# Reading a nanobody interface on a YncE family protein

The surface this nanobody covers on its target, a YncE family protein from Enterobacteriaceae, consists mostly of β-strands and their adjoining loops. All structures and outcomes here are predictions from a model, and none has been checked by experiment.

Target sequence: MKVPQAQGATDIARDPQTGRLYVASQETNNVVVLDADGKVLADTYIGAGGVSVVWDPLTSQVFAATRAGGTVAVLNKDGKLVANIPMDNTPNNLSAGPDGAVYLVSMYGTTGDKVQTGSVTKITAQK

Starting nanobody: EVQLVESGGGVVQPGGSLRLSCAASGSISRILMMAWYRQAPGKQRELVALIFEDGLTISADSVKGRFTISRVNAKDTVYLQMNSLRPEDTALYYCYMDQEDSDGLQSYWGQGTLVTVSS

Structure prediction before any mutation:
Amino acid sequence: MKVPQAQGATDIARDPQTGRLYVASQETNNVVVLDADGKVLADTYIGAGGVSVVWDPLTSQVFAATRAGGTVAVLNKDGKLVANIPMDNTPNNLSAGPDGAVYLVSMYGTTGDKVQTGSVTKITAQK
Amino acid sequence: EVQLVESGGGVVQPGGSLRLSCAASGSISRILMMAWYRQAPGKQRELVALIFEDGLTISADSVKGRFTISRVNAKDTVYLQMNSLRPEDTALYYCYMDQEDSDGLQSYWGQGTLVTVSS
């Protein structure tokens, strides 16, 4: 299945309840929302270098890391941007646990250096 | 345009409490989220707590159970109740806001309010 709205696709997440897919792309700087049949439902700009995306079942929200943009974008289940959280680092990878915790792996050092350090940030959503 | 004005910072002993407030004024449209960040000397600025339009919150793990973010939509104001303060909480605390207007998502920072936790 080809998704031309998502060039340089880097990661995909799935809402198991609806079967919706959320595709992060570093070339088009967006999250594309697909239904279970692959039809495009939404196409949302999130910032430069979308590199990771996760579904958080506790909040029914989508978290996407923007590497060059330096943010974590938050979208609702329909793909609407509801926050774009500034980070003081280079977001790279996201992971979600069943308890609703979202973990962000970030990089430091970007110019000419081999980066040997990073950070893990726990983002805990609460109602 | 939009201005965010923080207040409530000060000097407090370890174990004490403070309540920060941030009022948004100007061309306010649909506020999507408000947040508190902090920056200690020599450290990167970090998210402390965030509240979405629907009332869901995100908090840094280091303040979980001690700090509570809340929002009063009628006054376009966000609060941070800080309990059980520690010297490590000493920082300049910044208000942050995302709002949606006809041009899309717009972001704003306050100037900060200083919190010092020391004996």

Numbering runs sequentially along each chain, without an antibody numbering scheme. The nanobody meets two main stretches of the target, Lys80–Asp88 and Lys122–Lys127, with Thr59, Gln61 and Phe63 also in reach. Every substitution is in the nanobody, and each mutant is built on and compared with the current lead, initially the starting design.

## Along the two target stretches

What does Leu50→Pro/Tyr96→Phe do?

Prediction: The mutant ranks far lower and has no reliable docked structure. In the lead, CDR2's Leu50 rests on target Ile85, while CDR3's Tyr96 touches Pro86 and hydrogen-bonds to the Asn84 backbone. Proline could distort the nanobody's strand and phenylalanine lacks the hydroxyl, so either may be responsible.

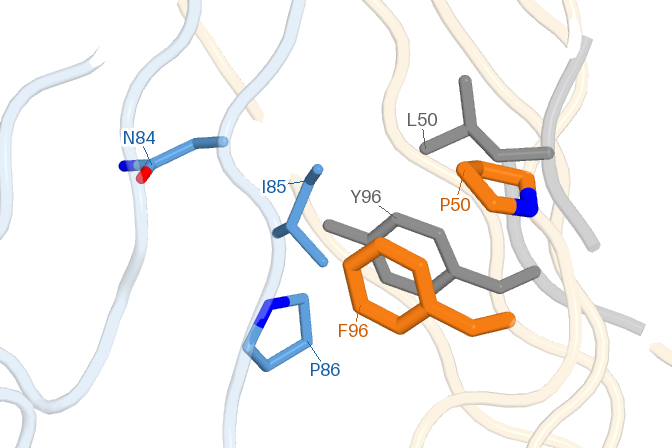
Leu50→Pro/Tyr96→Phe beside target Asn84, Ile85 and Pro86, with old side chains gray, new ones orange and target residues blue. Dashes in these pictures mark polar contacts in a single prediction; the text counts only contacts that most of the models share.

How does Ile58→Phe fare in CDR2?

Prediction: The modelled interaction gets stronger, making this the current lead. Isoleucine touches target Phe63, Ile123 and Ala125; the ring keeps these and adds Thr59 and Thr124, probably covering this largely nonpolar patch more fully. Nanobody Ser59 also gains a hydrogen bond to Gln126.

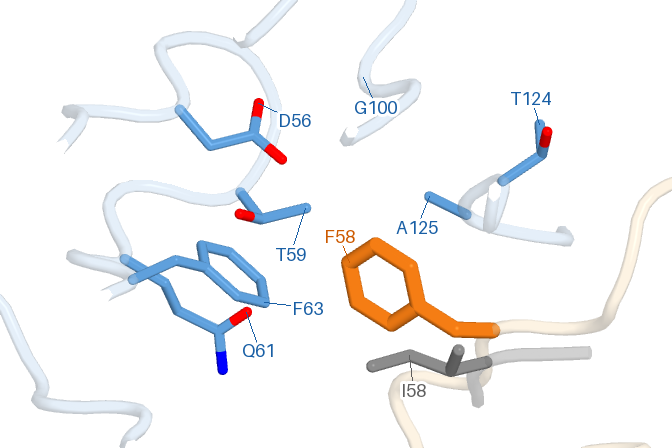
Ile58→Phe among target Thr59, Phe63, Thr124 and Ala125.

## CDR1 and its neighbours

What follows from Met33→Gln?

Prediction: It comes out far behind. Methionine lies against target Ala83, but with glutamine the model cannot place the nanobody with confidence. A polar amide may be poorly accommodated among this lead's surrounding residues.

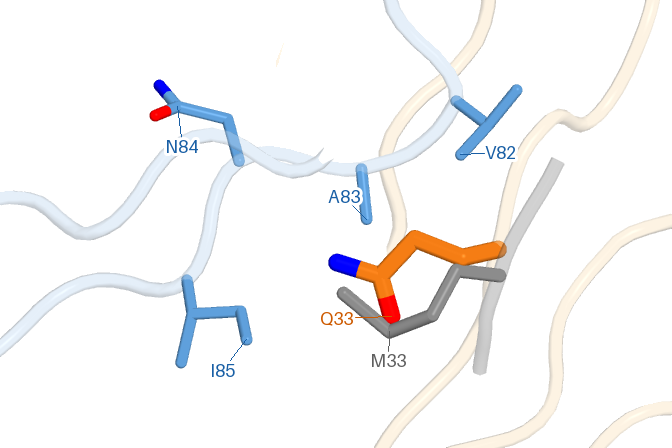
Met33→Gln near target Val82, Ala83, Asn84 and Ile85.

And Met33→Val?

Prediction: This mutant ranks lower. The shorter, branched valine still touches target Ala83, so the contacts leave the loss unexplained.

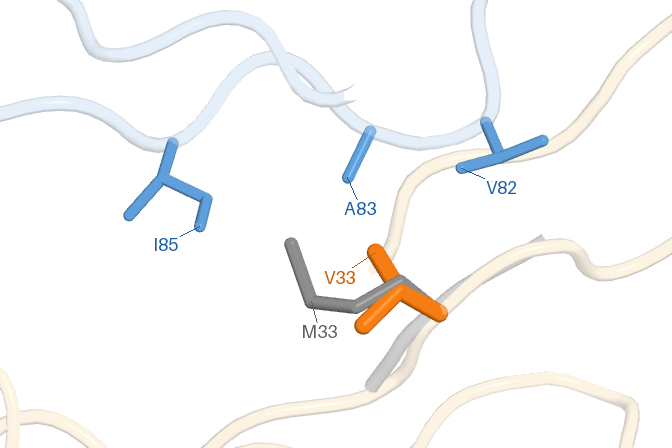
Met33→Val near target Val82, Ala83 and Ile85.

What is the effect of Leu32→Asn/Phe58→Met?

Prediction: The ranking hardly moves, and the lead stays. Position 32 trades nonpolar contact with target Val82 for a hydrogen bond to its backbone. Met58 loses Thr59 but reaches Val102 and retains the rest of its patch. Opposing effects could be cancelling.

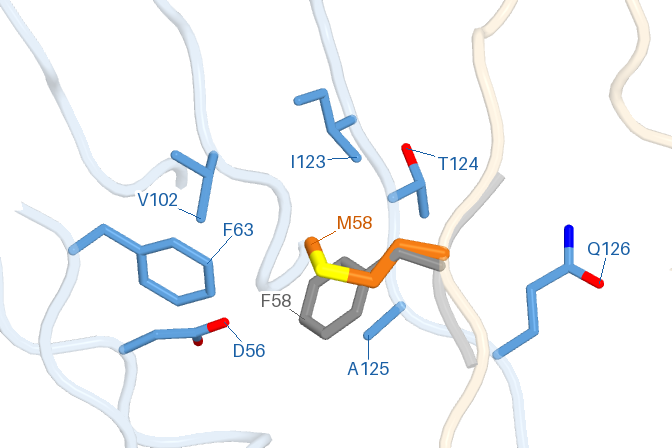
Phe58→Met among target Phe63, Val102, Ile123 and Ala125.

Where does Leu32→Tyr/Ser59→Met rank?

Prediction: Far below the lead. Tyr32 keeps the contact with target Val82 and adds a hydrogen bond to Lys80. In CDR2, Met59 preserves the backbone pairing with Thr124 but loses serine's hydrogen bond to Gln126. These modest shifts do not reveal which substitution is costly.

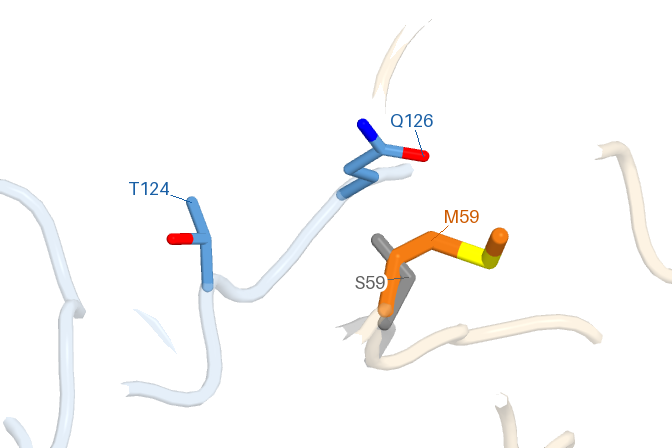
Ser59→Met beside target Thr124 and Gln126.

What about Leu32→Phe alone?

Prediction: The modelled interaction gets much weaker. Leucine's contact with target Val82 gives way to a complex with no dependable arrangement. Together with the tyrosine mutant, this suggests that a bulky ring fits poorly here.

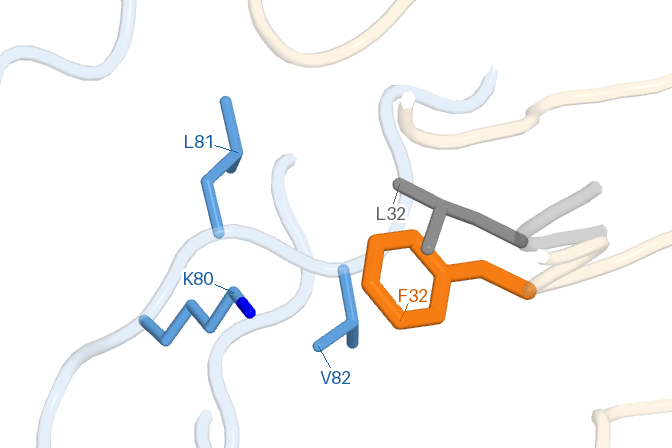
Leu32→Phe beside target Lys80, Leu81 and Val82.

How does Leu105→Gly in CDR3 compare?

Prediction: It falls behind. Leucine covers target Leu81 and Ala83, whereas glycine makes no lasting contact. Lost nonpolar surface and a floppier loop are both plausible causes.

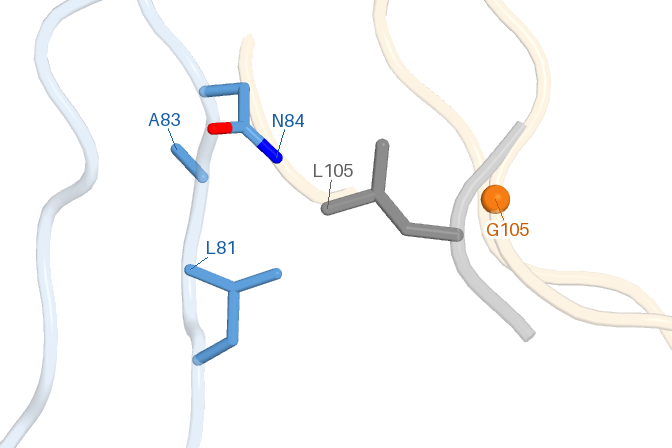
Leu105→Gly near target Leu81, Ala83 and Asn84.

## Around CDR2

What happens with Phe52→Gln?

Prediction: The mutant comes out ahead and becomes the current lead. Phenylalanine touches target Gln61, Val74, Val82 and Ala83; glutamine replaces all of this with a hydrogen bond to Gln61. Nanobody Leu32 now reaches Leu81 and Met33 reaches Ile85, though Glu100 loses its salt bridge to Lys80. A matched polar partner, perhaps helped by resettling nearby, seems worth more than the ring's wider coverage.

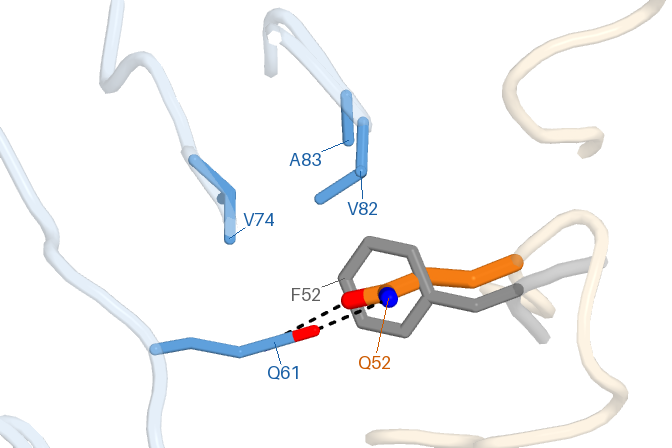
Phe52→Gln among target Gln61, Val74, Val82 and Ala83.

What does Phe58→Met do by itself?

Prediction: It ranks about level and is not kept. Methionine gives up target Thr59 and Thr124 but holds Phe63, Ile123 and Ala125. A long, flexible hydrophobic chain apparently serves this patch about as well as a ring.

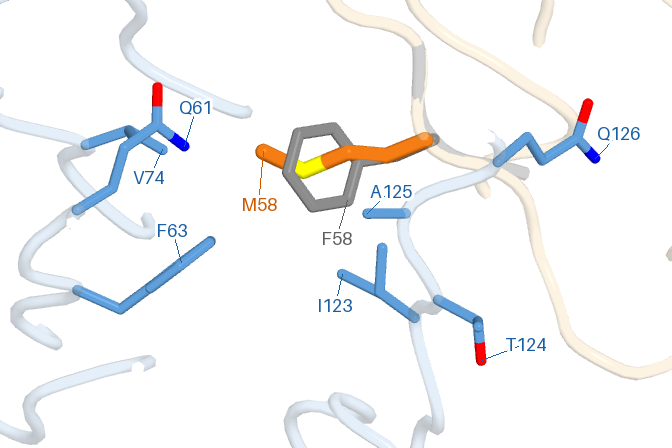
Phe58→Met among target Phe63, Ile123, Thr124 and Ala125.

How does Leu50→Val perform?

Prediction: The modelled interaction weakens. Leucine sits firmly against target Ile85, which valine, one carbon shorter, only grazes. Nanobody Leu47 picks up contact with Ile85, apparently without making up the difference.

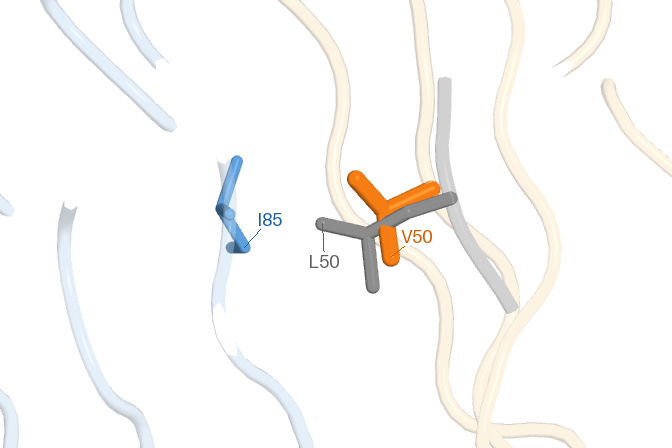
Leu50→Val beside target Ile85.

## The edges of the interface

What comes of Arg30→Trp/Leu32→Met in CDR1?

Prediction: There is little change, so the lead stands. Tryptophan removes a positive charge near target Lys80 but finds no stable partner, and methionine inherits leucine's contacts with Leu81 and Val82. The pair shows no net benefit from relieving that possible repulsion.

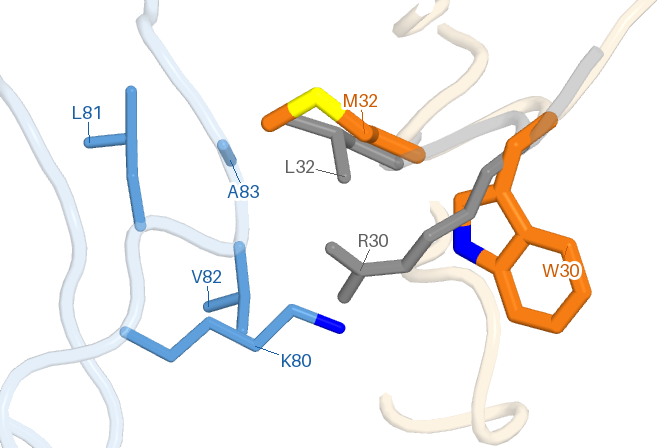
Arg30→Trp/Leu32→Met near target Lys80, Leu81 and Val82.

And Thr57→Ala in CDR2?

Prediction: It ranks higher and takes over as the current lead. Threonine's side-chain hydrogen bond to the target's Gln126 backbone disappears, but the backbone pairing survives and alanine nestles against Gln126. The backbone of framework Ile69 gains a hydrogen bond to Gln126 as nanobody Ser59 loses one. The smaller side chain may let Gln126 settle more favorably.

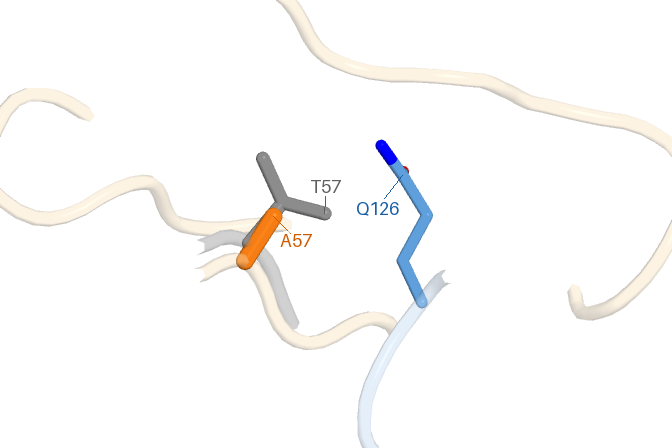
Thr57→Ala beside target Gln126.

## Facing Ala83 and Asn84

What does Met33→Gln/Asp98→Phe do?

Prediction: The modelled interaction gets stronger, and both substitutions enter the current lead. In CDR3, Asp98 had hydrogen-bonded to the target's Asn84 backbone; Phe98 instead lies against Ala83 and Asn84. Gln33 loses methionine's contact with Ile85, keeps Ala83 and now bonds to that backbone. Nanobody Tyr96 shifts its bond from Asn84's backbone to its side chain.

Glutamine alone fared very poorly earlier, so context matters. It may be taking over aspartate's polar role while phenylalanine supplies nonpolar cover. However, positions 52 and 57 have also changed since then, and neither substitution can claim the gain alone.

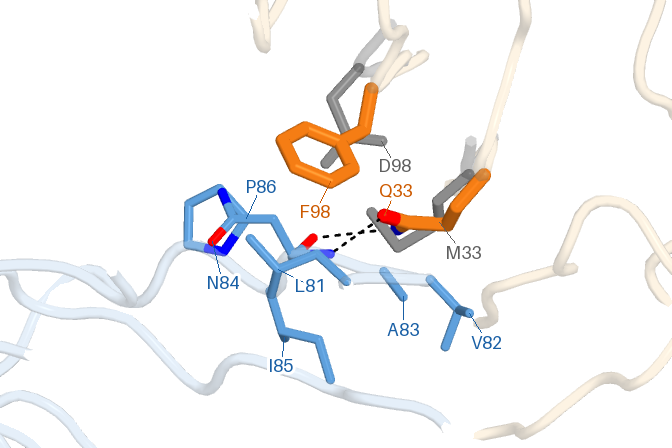
Met33→Gln/Asp98→Phe along target Ala83, Asn84 and Ile85.

How does Phe98→His compare?

Prediction: Histidine comes out behind. It keeps contact with target Asn84 but loses Ala83, suggesting that the larger, less polar ring better suits this spot.

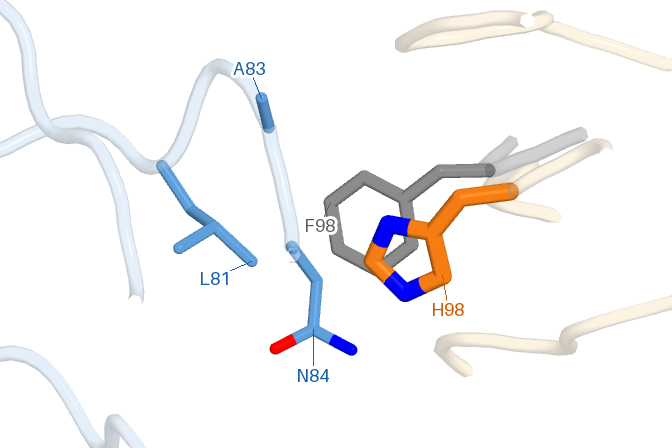
Phe98→His near target Leu81, Ala83 and Asn84.

## Beside the Lys122–Gln126 stretch

What follows from Phe58→Glu?

Prediction: The mutant ranks far lower, with no trustworthy binding position. Phenylalanine covers a patch including target Phe63, Ile123 and Ala125, where burying a carboxylate is probably costly. Nearby target Asp56 might also repel it.

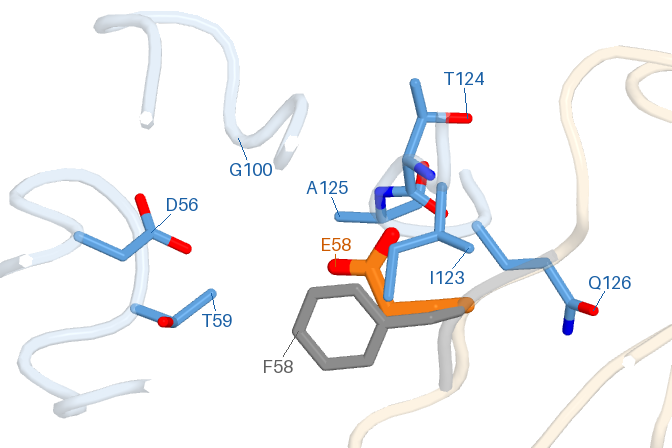
Phe58→Glu laid onto the lead's pose, with target Asp56, Thr59, Ile123 and Ala125.

What is the effect of Ser59→Ile?

Prediction: The two designs are roughly tied, and serine stays. Both residues pair with target Thr124 through the backbone, which may explain the tolerance in this lead.

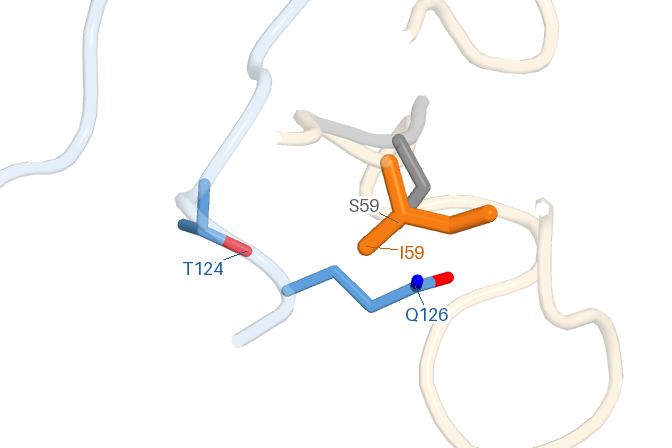
Ser59→Ile beside target Thr124 and Gln126.

## What the target asks of a binder

The best design carries Met33→Gln/Phe52→Gln/Thr57→Ala/Ile58→Phe/Asp98→Phe. It ranks far above the start, with a confidently predicted interface.

Final nanobody: EVQLVESGGGVVQPGGSLRLSCAASGSISRILQMAWYRQAPGKQRELVALIQEDGLAFSADSVKGRFTISRVNAKDTVYLQMNSLRPEDTALYYCYMFQEDSDGLQSYWGQGTLVTVSS

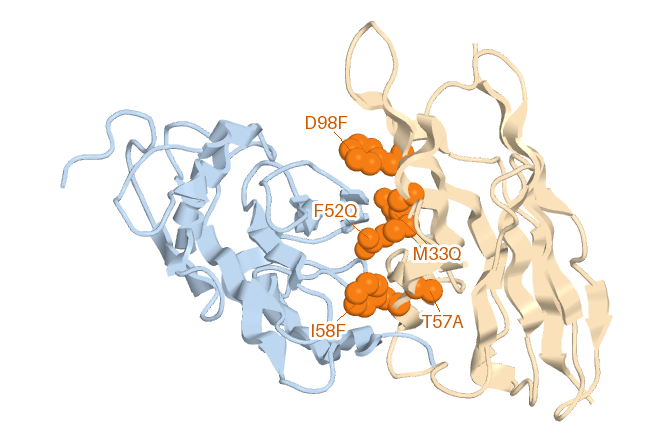
The final complex, with the target pale blue, the nanobody pale orange and side chains that differ from the start as orange spheres.

The predictions favor a large hydrophobic side chain, phenylalanine or methionine, at nanobody position 58 over target Phe63, Ile123 and Ala125. They also favor leucine at 50 against Ile85, glutamine at 52 facing Gln61, and a small alanine at 57 beside Gln126. At target Ala83 and Asn84, the preferred combination is a hydrogen-bonding Gln33 with an aromatic Phe98.

Backbone bonds from nanobody positions 57, 59 and 61 hold the Lys122–Gln126 stretch, and Asp61 adds a salt bridge to Lys122. Nanobody Tyr37, Tyr96 and Trp109 surround target Pro86, while Gln44 and Arg45 engage Asp88; none of these five is tested alone.

The predictions disfavor glutamate at 58, aromatic rings at 32, valine at 33 or 50, histidine at 98 and glycine at 105, as well as the Pro50/Phe96 pair. They also caution against introducing Gln33 without the surrounding changes that accompany it in the final design.